Nanobody replacements against tubulin-specific chaperone A

The target is tubulin-specific chaperone A from Fungi incertae sedis: MSTIQRHLEIKTGVVKRIYKEGLYYIKEKDQQQAKIDKMVENGEDEYDIKKQREVLDETLRMIPDGKKRLAAAYQELQTLVLQNAEEPSVNATKEFKNASELLKEIEL

The starting nanobody, numbered sequentially rather than by an antibody scheme: QVQLVESGGGLVQVGGSLRLSCVVSGSKFGLHFIGWYRQAPGKRREMVADISSEGSTNYAGSVKGRFTISRDNAKKTSYLQMNNVKPEDTGVYYCRLFGFNSYWGQGTQVTVSS

In silico complex, binder last:
Amino acid sequence: MSTIQRHLEIKTGVVKRIYKEGLYYIKEKDQQQAKIDKMVENGEDEYDIKKQREVLDETLRMIPDGKKRLAAAYQELQTLVLQNAEEPSVNATKEFKNASELLKEIEL
Amino acid sequence: QVQLVESGGGLVQVGGSLRLSCVVSGSKFGLHFIGWYRQAPGKRREMVADISSEGSTNYAGSVKGRFTISRDNAKKTSYLQMNNVKPEDTGVYYCRLFGFNSYWGQGTQVTVSS
């Protein structure tokens, strides 16, 4: 495996990991909001609701940070793909194909 | 561009079964959660079930044990198997491709008749 192939593989893994982490935070946000909405509807204790809103706030802060990290990792991978797009010893490899496919699946 | 198309809705008798399908077009599928939501007239849209890219499922309490969500990554399709349906299951069912941006289908009507 060449140095370029190794870098493609590593950066692809980083992008994928950051993206999946971001999706889990967004799902956690939706779940927590739905939980809070039901607590309010049911007239539950205001202190308990406040504690759940604090948990939601922590999750909400993670989403912009995740988007920023994703954009940086995406750009690094994209640059490496573009730099090697015309190199047959790289552009025919599975590492290059996997990276290219991942970039198509992710929306910044 | 991402599009979601639901199908399989219709009239079903109380206690019956119905299978909904959601086909996702475009390049976004394999990393995303797929969810099913429903909305009765005058009510907010509520989560029914969702499934992660790895196959982990989550269900609303009102449908647990009766509905099963699944996905076929090769076909870019999610299924919602609705068994032992009840009148309260009536509504428009939407699929959702869950991500930093969410994409929704147009919905498919399910009507449970006695």
């Amino acid at each position: 495996m060449s140095t370029i192939q190794r870098h493609l593989e590593i950066k692809t893994g980083v992008v994928k990991r950051i993206y999946k982490e971001g999706l889990y935070y967004i799902k956690e946000k939706d779940q927590q909001q739905a939980k809070i909405d039901k607590m309010v509807e049911n007239g539950e204790d205001e202190y308990d609701i406040k504690k759940q809103r604090e948990v939601l706030d922590e999750t909400l802060r993670m989403i912009p940070d995740g988007k920023k990290r994703l954009a940086a990792a995406y750009q690094e991978l994209q640059t490496l793909v573009l730099q090697n797009a015309e190199e047959p010893s790289v552009n025919a490899t599975k590492e290059f194909k996997n990276a290219s496919e991942l970039l198509k699946e992710i929306e910044l | 561009q991402v599009q979601l198309v639901e199908s399989g809705g219709g009239l079903v008798q109380v206690g019956g079964s119905l299978r909904l399908s959601c086909v996702v077009s475009g390049s976004k599928f394999g990393l995303h959660f797929i969810g099913w939501y429903r909305q009765a007239p005058g009510k907010r849209r509520e989560m029914v079930a969702d499934i992660s890219s790895e196959g982990s499922t989550n269900y609303a309490g009102s449908v647990k044990g009766r509905f099963t969500i699944s996905r076929d990554n090769a076909k870019k399709t999610s299924y919602l198997q609705m068994n032992n349906v009840k009148p309260e299951d009536t509504g428009v069912y939407y699929c959702r491709l869950f991500g930093f941006n969410s994409y929704w289908g147009q919905g498919t009507q399910v009507t449970v008749s006695s």

All structures and outcomes here are computed, not measured.

Round 1 makes Leu31→Pro in the nanobody's CDR1 and Asn58→His in CDR2. Leu31 rests against target Lys16, Tyr19 and Leu102, while Asn58 grazes target Lys27 and Gln31. Computed binding drops sharply, and no reliable pose emerges. Proline may distort the loop and sacrifice packing, but its effect is not isolated.

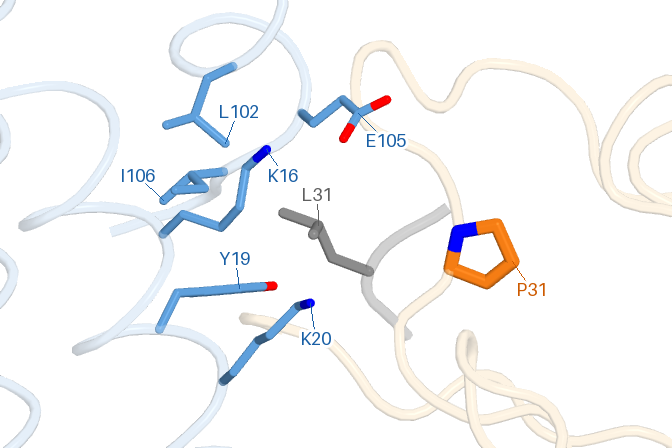
Leu31→Pro overlaid on the earlier pose, with the old side chain gray, the new one orange, and target residues including Lys16, Tyr19 and Leu102 blue. Throughout, dashed lines are the polar contacts of just the one model drawn; a bond that most other predictions lack is treated as absent in the text.

Round 2 tries Phe100→Asn in CDR3, where the ring lies against target Tyr19, Gly22, Ile26, Lys67 and Leu70. The calculation strongly disfavors it and cannot place the nanobody with confidence. A small amide probably covers this largely nonpolar patch poorly.

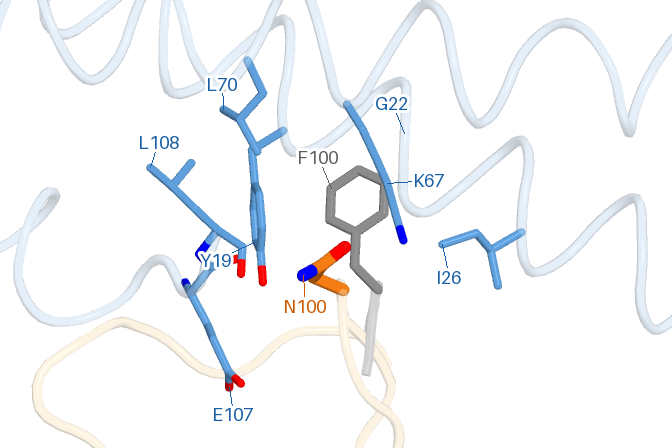
Phe100→Asn overlaid on the earlier pose, among target Tyr19, Ile26, Lys67 and Leu70.

Round 3 pairs Ser27→Asn in CDR1 with Glu54→Tyr in CDR2. Ser27 brushes target Glu105, and Glu54 forms a salt bridge with target Lys20. This is a far poorer predicted binder, with no dependable pose. Losing the charge pair is a plausible contributor.

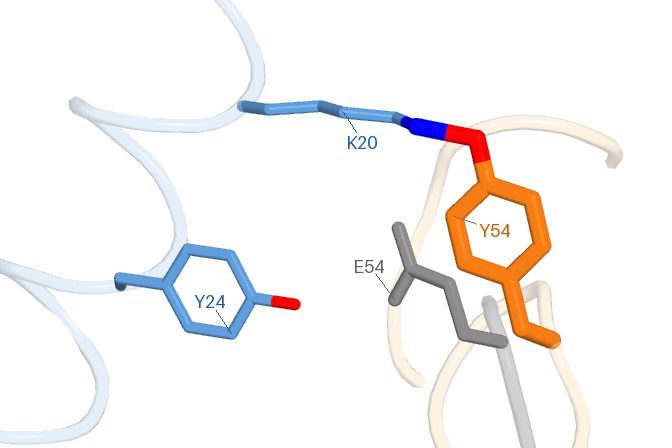
Glu54→Tyr beside target Lys20 and Tyr24.

Round 4 makes Tyr103→Thr at a CDR3 residue that hydrogen-bonds to target Glu107. Computed binding goes down. The pose is uncertain, but threonine may be too short to reach the carboxylate.

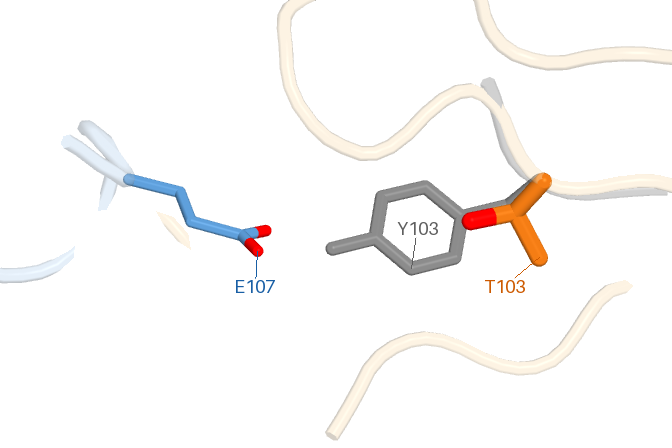
Tyr103→Thr overlaid on the earlier pose, near target Glu107.

Round 5 combines Glu54→Asp and Phe100→Leu, changing the partner of target Lys20 and the ring against target Tyr19. The variant is expected to be a much weaker binder and has no trustworthy pose. Both replacements keep their general chemistry, so reduced reach may be the problem in this setting.

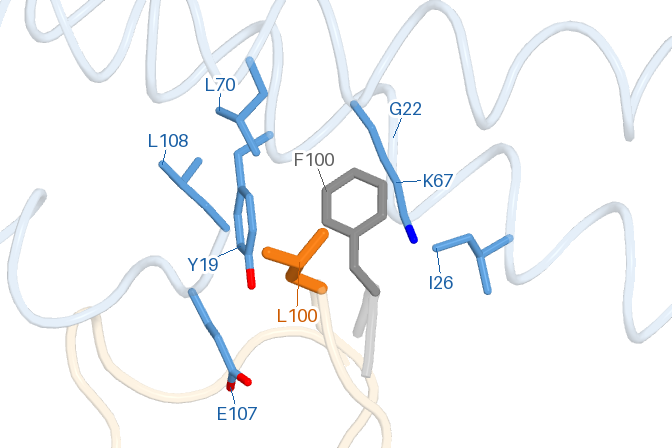
Phe100→Leu overlaid on the earlier pose, among target Tyr19, Ile26, Lys67 and Leu70.

Round 6 introduces Lys28→Ile in CDR1 and Tyr103→Arg. Lys28 leans on target Glu105, and Tyr103 bonds to target Glu107. Computed binding falls steeply, leaving the placement unresolved. Offering arginine to an acidic neighbor is apparently not enough to carry this pair.

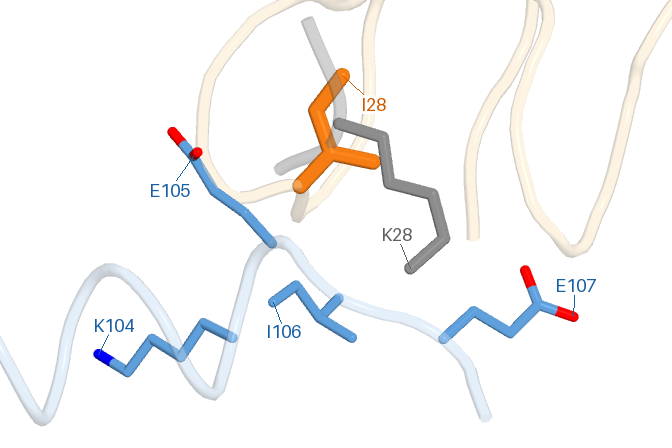
Lys28→Ile overlaid on the earlier pose, near target Lys104, Glu105 and Glu107.

Round 7 tests Tyr103→Phe, removing only the hydroxyl from the partner of target Glu107. It is heavily disfavored by the calculation, and no convincing pose is found. The hydroxyl therefore seems to matter more than the ring, which fits threonine's milder penalty.

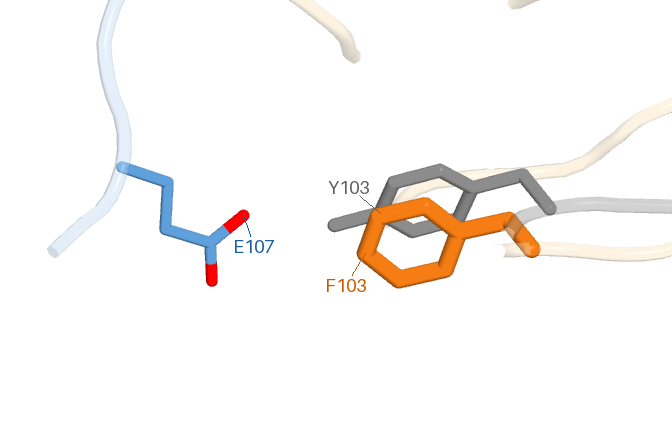
Tyr103→Phe beside target Glu107.

Round 8 makes Lys28→Glu, next to target Glu105, and Gly99→Ile in CDR3, where glycine skims target Leu23 and Ile26. The result is a much poorer predicted binder with no settled pose. Charge repulsion at 28 or crowding at 99 could be responsible.

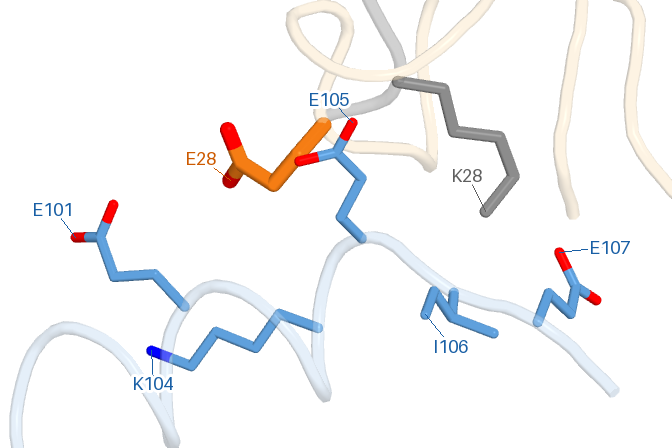
Lys28→Glu near target Glu101, Glu105 and Glu107.

Round 9 changes CDR2 with Ser52→Asn and Glu54→Lys. Ser52 lightly contacts target Tyr24, and Glu54 pairs with target Lys20. Computed binding goes far down. There is no reliable pose to inspect, but two facing lysines would probably repel.

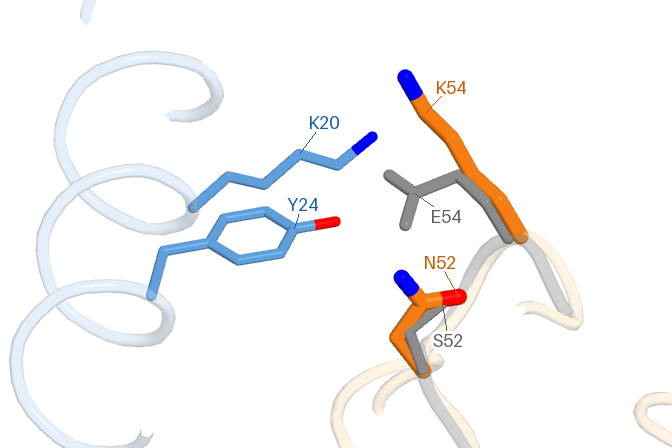
Glu54→Lys and Ser52→Asn overlaid on the earlier pose, beside target Lys20 and Tyr24.

Round 10 tries Asn58→Ile, at the fringe of target Lys27 and Gln31. Computed binding is essentially unchanged, so the starting design remains the current lead. Isoleucine makes the same glancing contacts, suggesting little depends on them here. Elsewhere, framework Arg44 gains a salt bridge to target Glu41.

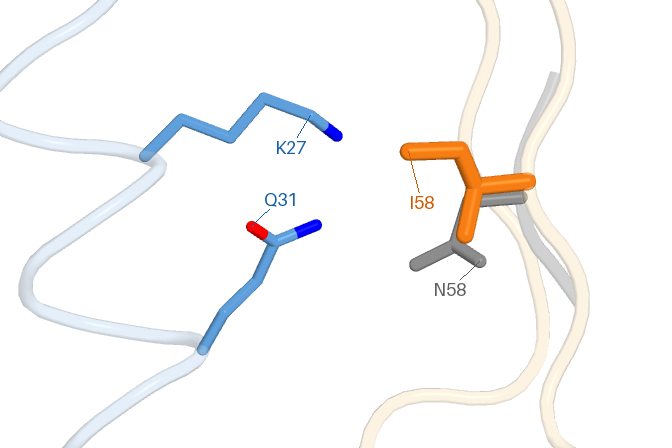
Asn58→Ile beside target Lys27 and Gln31.

Round 11 puts Asn58→Val at that same fringe and adds Arg96→Tyr in CDR3, where arginine forms a salt bridge with target Asp30. Predicted binding holds about level, and neither replacement is kept. Neither new residue maintains a target contact, and binder Arg44 loses its bridge to target Asp37. CDR1 may compensate: Gly30 and Leu31 gain backbone hydrogen bonds to target Glu105, and Leu31 meets target Lys20.

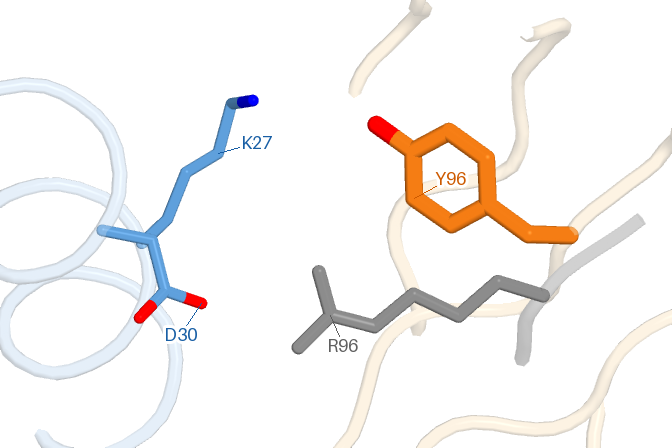
Arg96→Tyr beside target Lys27 and Asp30.

Round 12 combines Asp50→Tyr in CDR2 with Phe100→Met. Asp50 lies against target Lys27 and pairs with its charge, while Phe100 covers the patch around target Tyr19. The calculation strongly disfavors the variant and yields no credible pose. Bulk at 50 or the missing ring at 100 might explain it.

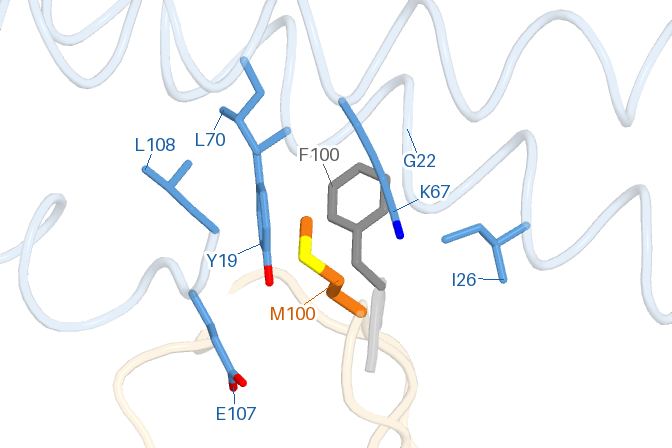
Phe100→Met overlaid on the earlier pose, among target Tyr19, Ile26, Lys67 and Leu70.

Round 13 makes Phe98→Ile and Gly99→Ser in CDR3. Phe98 rests on target Lys27, and Gly99 skims target Leu23 and Ile26. Computed binding goes up, and this becomes the current lead. Both new residues lightly contact target Leu23 and Ile26, with Ser99 also brushing target Tyr19. These faint contacts do not explain the gain, and neither replacement can be credited alone.

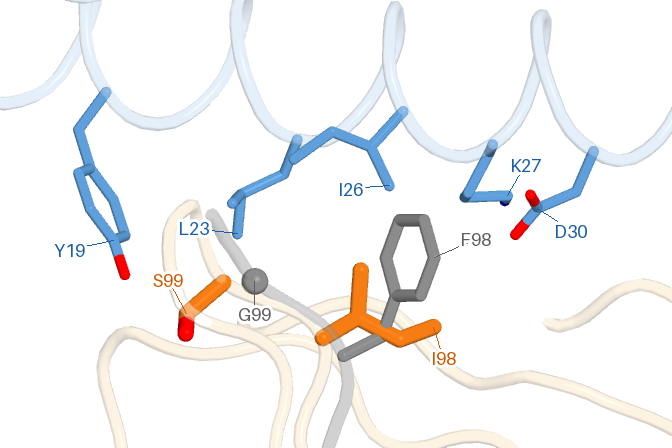
Phe98→Ile and Gly99→Ser near target Tyr19, Leu23, Ile26 and Lys27.

Round 14 applies Ile98→Val and Phe100→Leu to that lead. Ile98 grazes target Leu23 and Ile26, while Phe100 contacts target Tyr19, Gly22, Gly66, Lys67 and Leu70. The variant is expected to be a weaker binder and is dropped. Valine keeps the light contacts, but leucine packs against only target Tyr19 and Lys67, so reduced coverage is a likely cost.

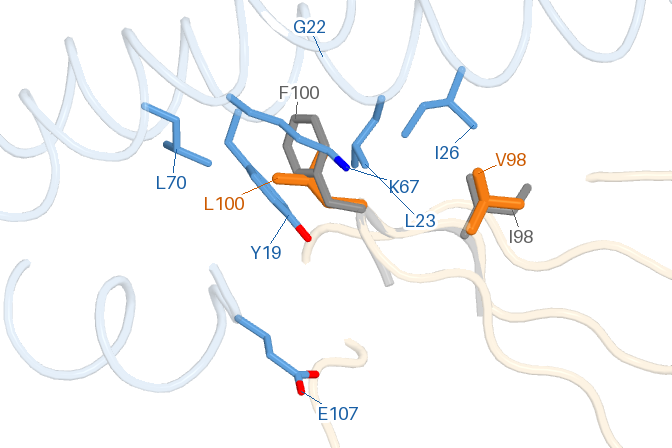
Phe100→Leu and Ile98→Val near target Tyr19, Leu23, Ile26 and Lys67.

Round 15 tests Asp50→Asn, neutralizing the salt-bridge partner of target Lys27. The calculation favors it, and it joins the current lead. Asn50 hydrogen-bonds to target Gln31. In the binder's framework, Tyr37 and Met47 settle against target Asp30, and Lys43 bridges to target Glu41. Giving up one charge pair may let the framework sit more closely along the helix.

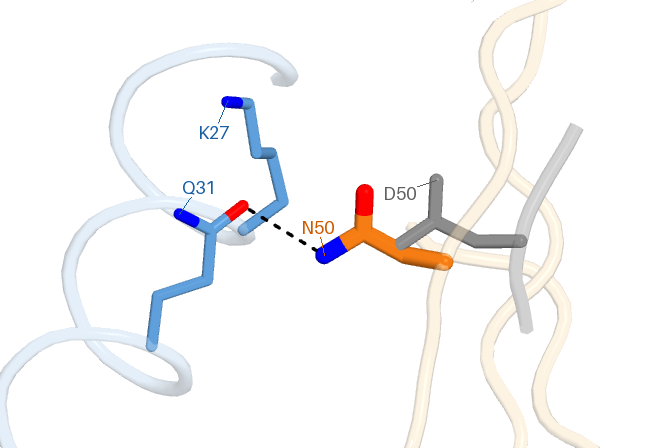
Asp50→Asn beside target Lys27 and Gln31.

Round 16 repeats Glu54→Asp with Phe100→Leu. In the current lead, Glu54 pairs with target Lys20, and Phe100 contacts target Tyr19, Gly22, Leu23, Ile26, Ile63, Lys67 and Leu70. This is a better predicted binder, and both replacements are carried forward.

Asp54 keeps the salt bridge, while Leu100 packs against only target Tyr19. In CDR1, Leu31 gains packing with target Leu102, His32 a hydrogen bond to target Glu105, and Phe33 packing with target Lys20. Binder His32 and Ile98 lose their packing with target Leu23 and Lys27, respectively. The same pair is strongly disfavored in round 5, so the intervening replacements at 50, 98 and 99 probably allow a different seating.

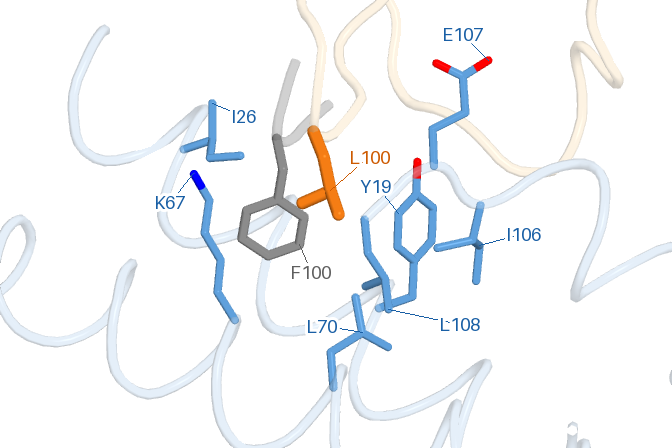
Phe100→Leu among target Tyr19, Ile26, Lys67 and Leu70.

Round 17 makes Asn58→His and Leu100→Asn. Asn58 now touches and hydrogen-bonds to target Gln31, and Leu100 rests on target Tyr19. Computed binding drops sharply. His58 preserves its predecessor's contacts, but Asn100 shifts to target Lys67, with packing and a backbone hydrogen bond. Binder Lys28 loses its bonds to target Glu101 and Glu105, and Leu31 leaves target Leu102. Given round 2, polarity at 100 is the likelier cause.

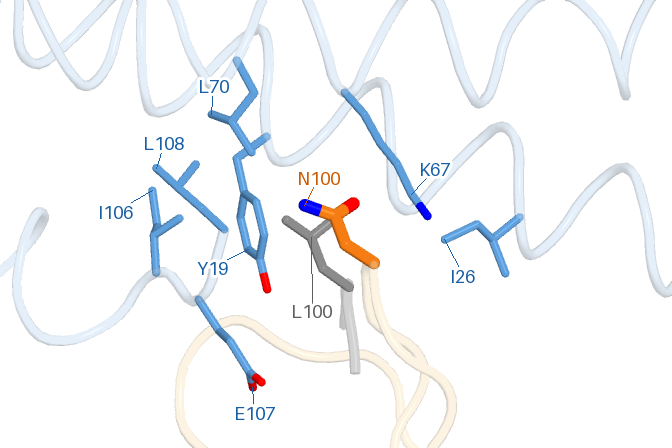
Leu100→Asn among target Tyr19, Ile26, Lys67 and Leu70.

Round 18 pairs Phe33→Leu with Leu100→Ser. Phe33 spans target Lys20, Leu23 and Lys27, and Leu100 sits against target Tyr19. The variant is expected to be a far weaker binder. Leu33 no longer reaches target Lys20, and Ser100 only grazes its surroundings. Binder Asn58 and Ser99 gain packing with target Lys27 and Tyr19, respectively, but Leu31 loses target Leu102, and Met47 and Asn50 lose target Gln31. Reduced nonpolar surface at either replaced position could contribute.

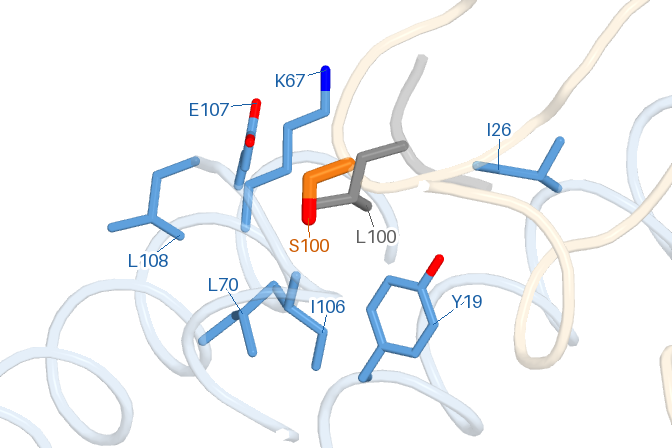
Leu100→Ser among target Tyr19, Lys67, Leu70, Ile106 and Glu107.

The best design overall comes from round 16 and is a far better predicted binder than the start. It carries Asp50→Asn, Glu54→Asp, Phe98→Ile, Gly99→Ser and Phe100→Leu.

Its sequence: QVQLVESGGGLVQVGGSLRLSCVVSGSKFGLHFIGWYRQAPGKRREMVANISSDGSTNYAGSVKGRFTISRDNAKKTSYLQMNNVKPEDTGVYYCRLISLNSYWGQGTQVTVSS

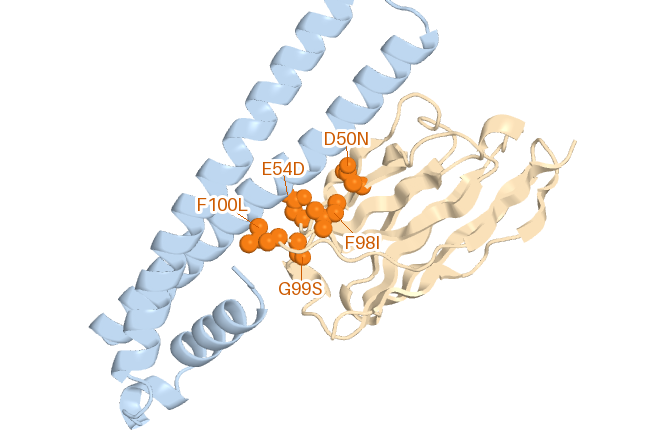
The whole final complex, with the target pale blue, the binder pale orange and side chains that differ from the start as orange spheres.

The predictions favor a binder with a nonpolar center. Leu31, His32 and Leu100 surround target Tyr19, Phe33 lies across target Lys20, Leu23 and Lys27, and Ile98 meets target Ile26. Position 100 appears to need a hydrophobic side chain, with the choice of phenylalanine or leucine depending on the rest of the design.

Around that center, they favor matched polar partners: an acid at 54 for target Lys20, a neutral amide at 50 for target Gln31, and tyrosine at 103 for target Glu107. Binder Lys28, Lys43, Arg44 and Arg96 pair with target Glu101, Glu41, Asp37 and Asp30, respectively, although Arg96 and Asn58 appear replaceable in the starting design.

The calculation disfavors small polar residues at 100 and removal of the hydroxyl at 103. Proline at 31, loss of lysine at 28 or the acid at 54, leucine at 33, and bulky residues at 50 or 99 also deserve caution, though each is seen only alongside another replacement.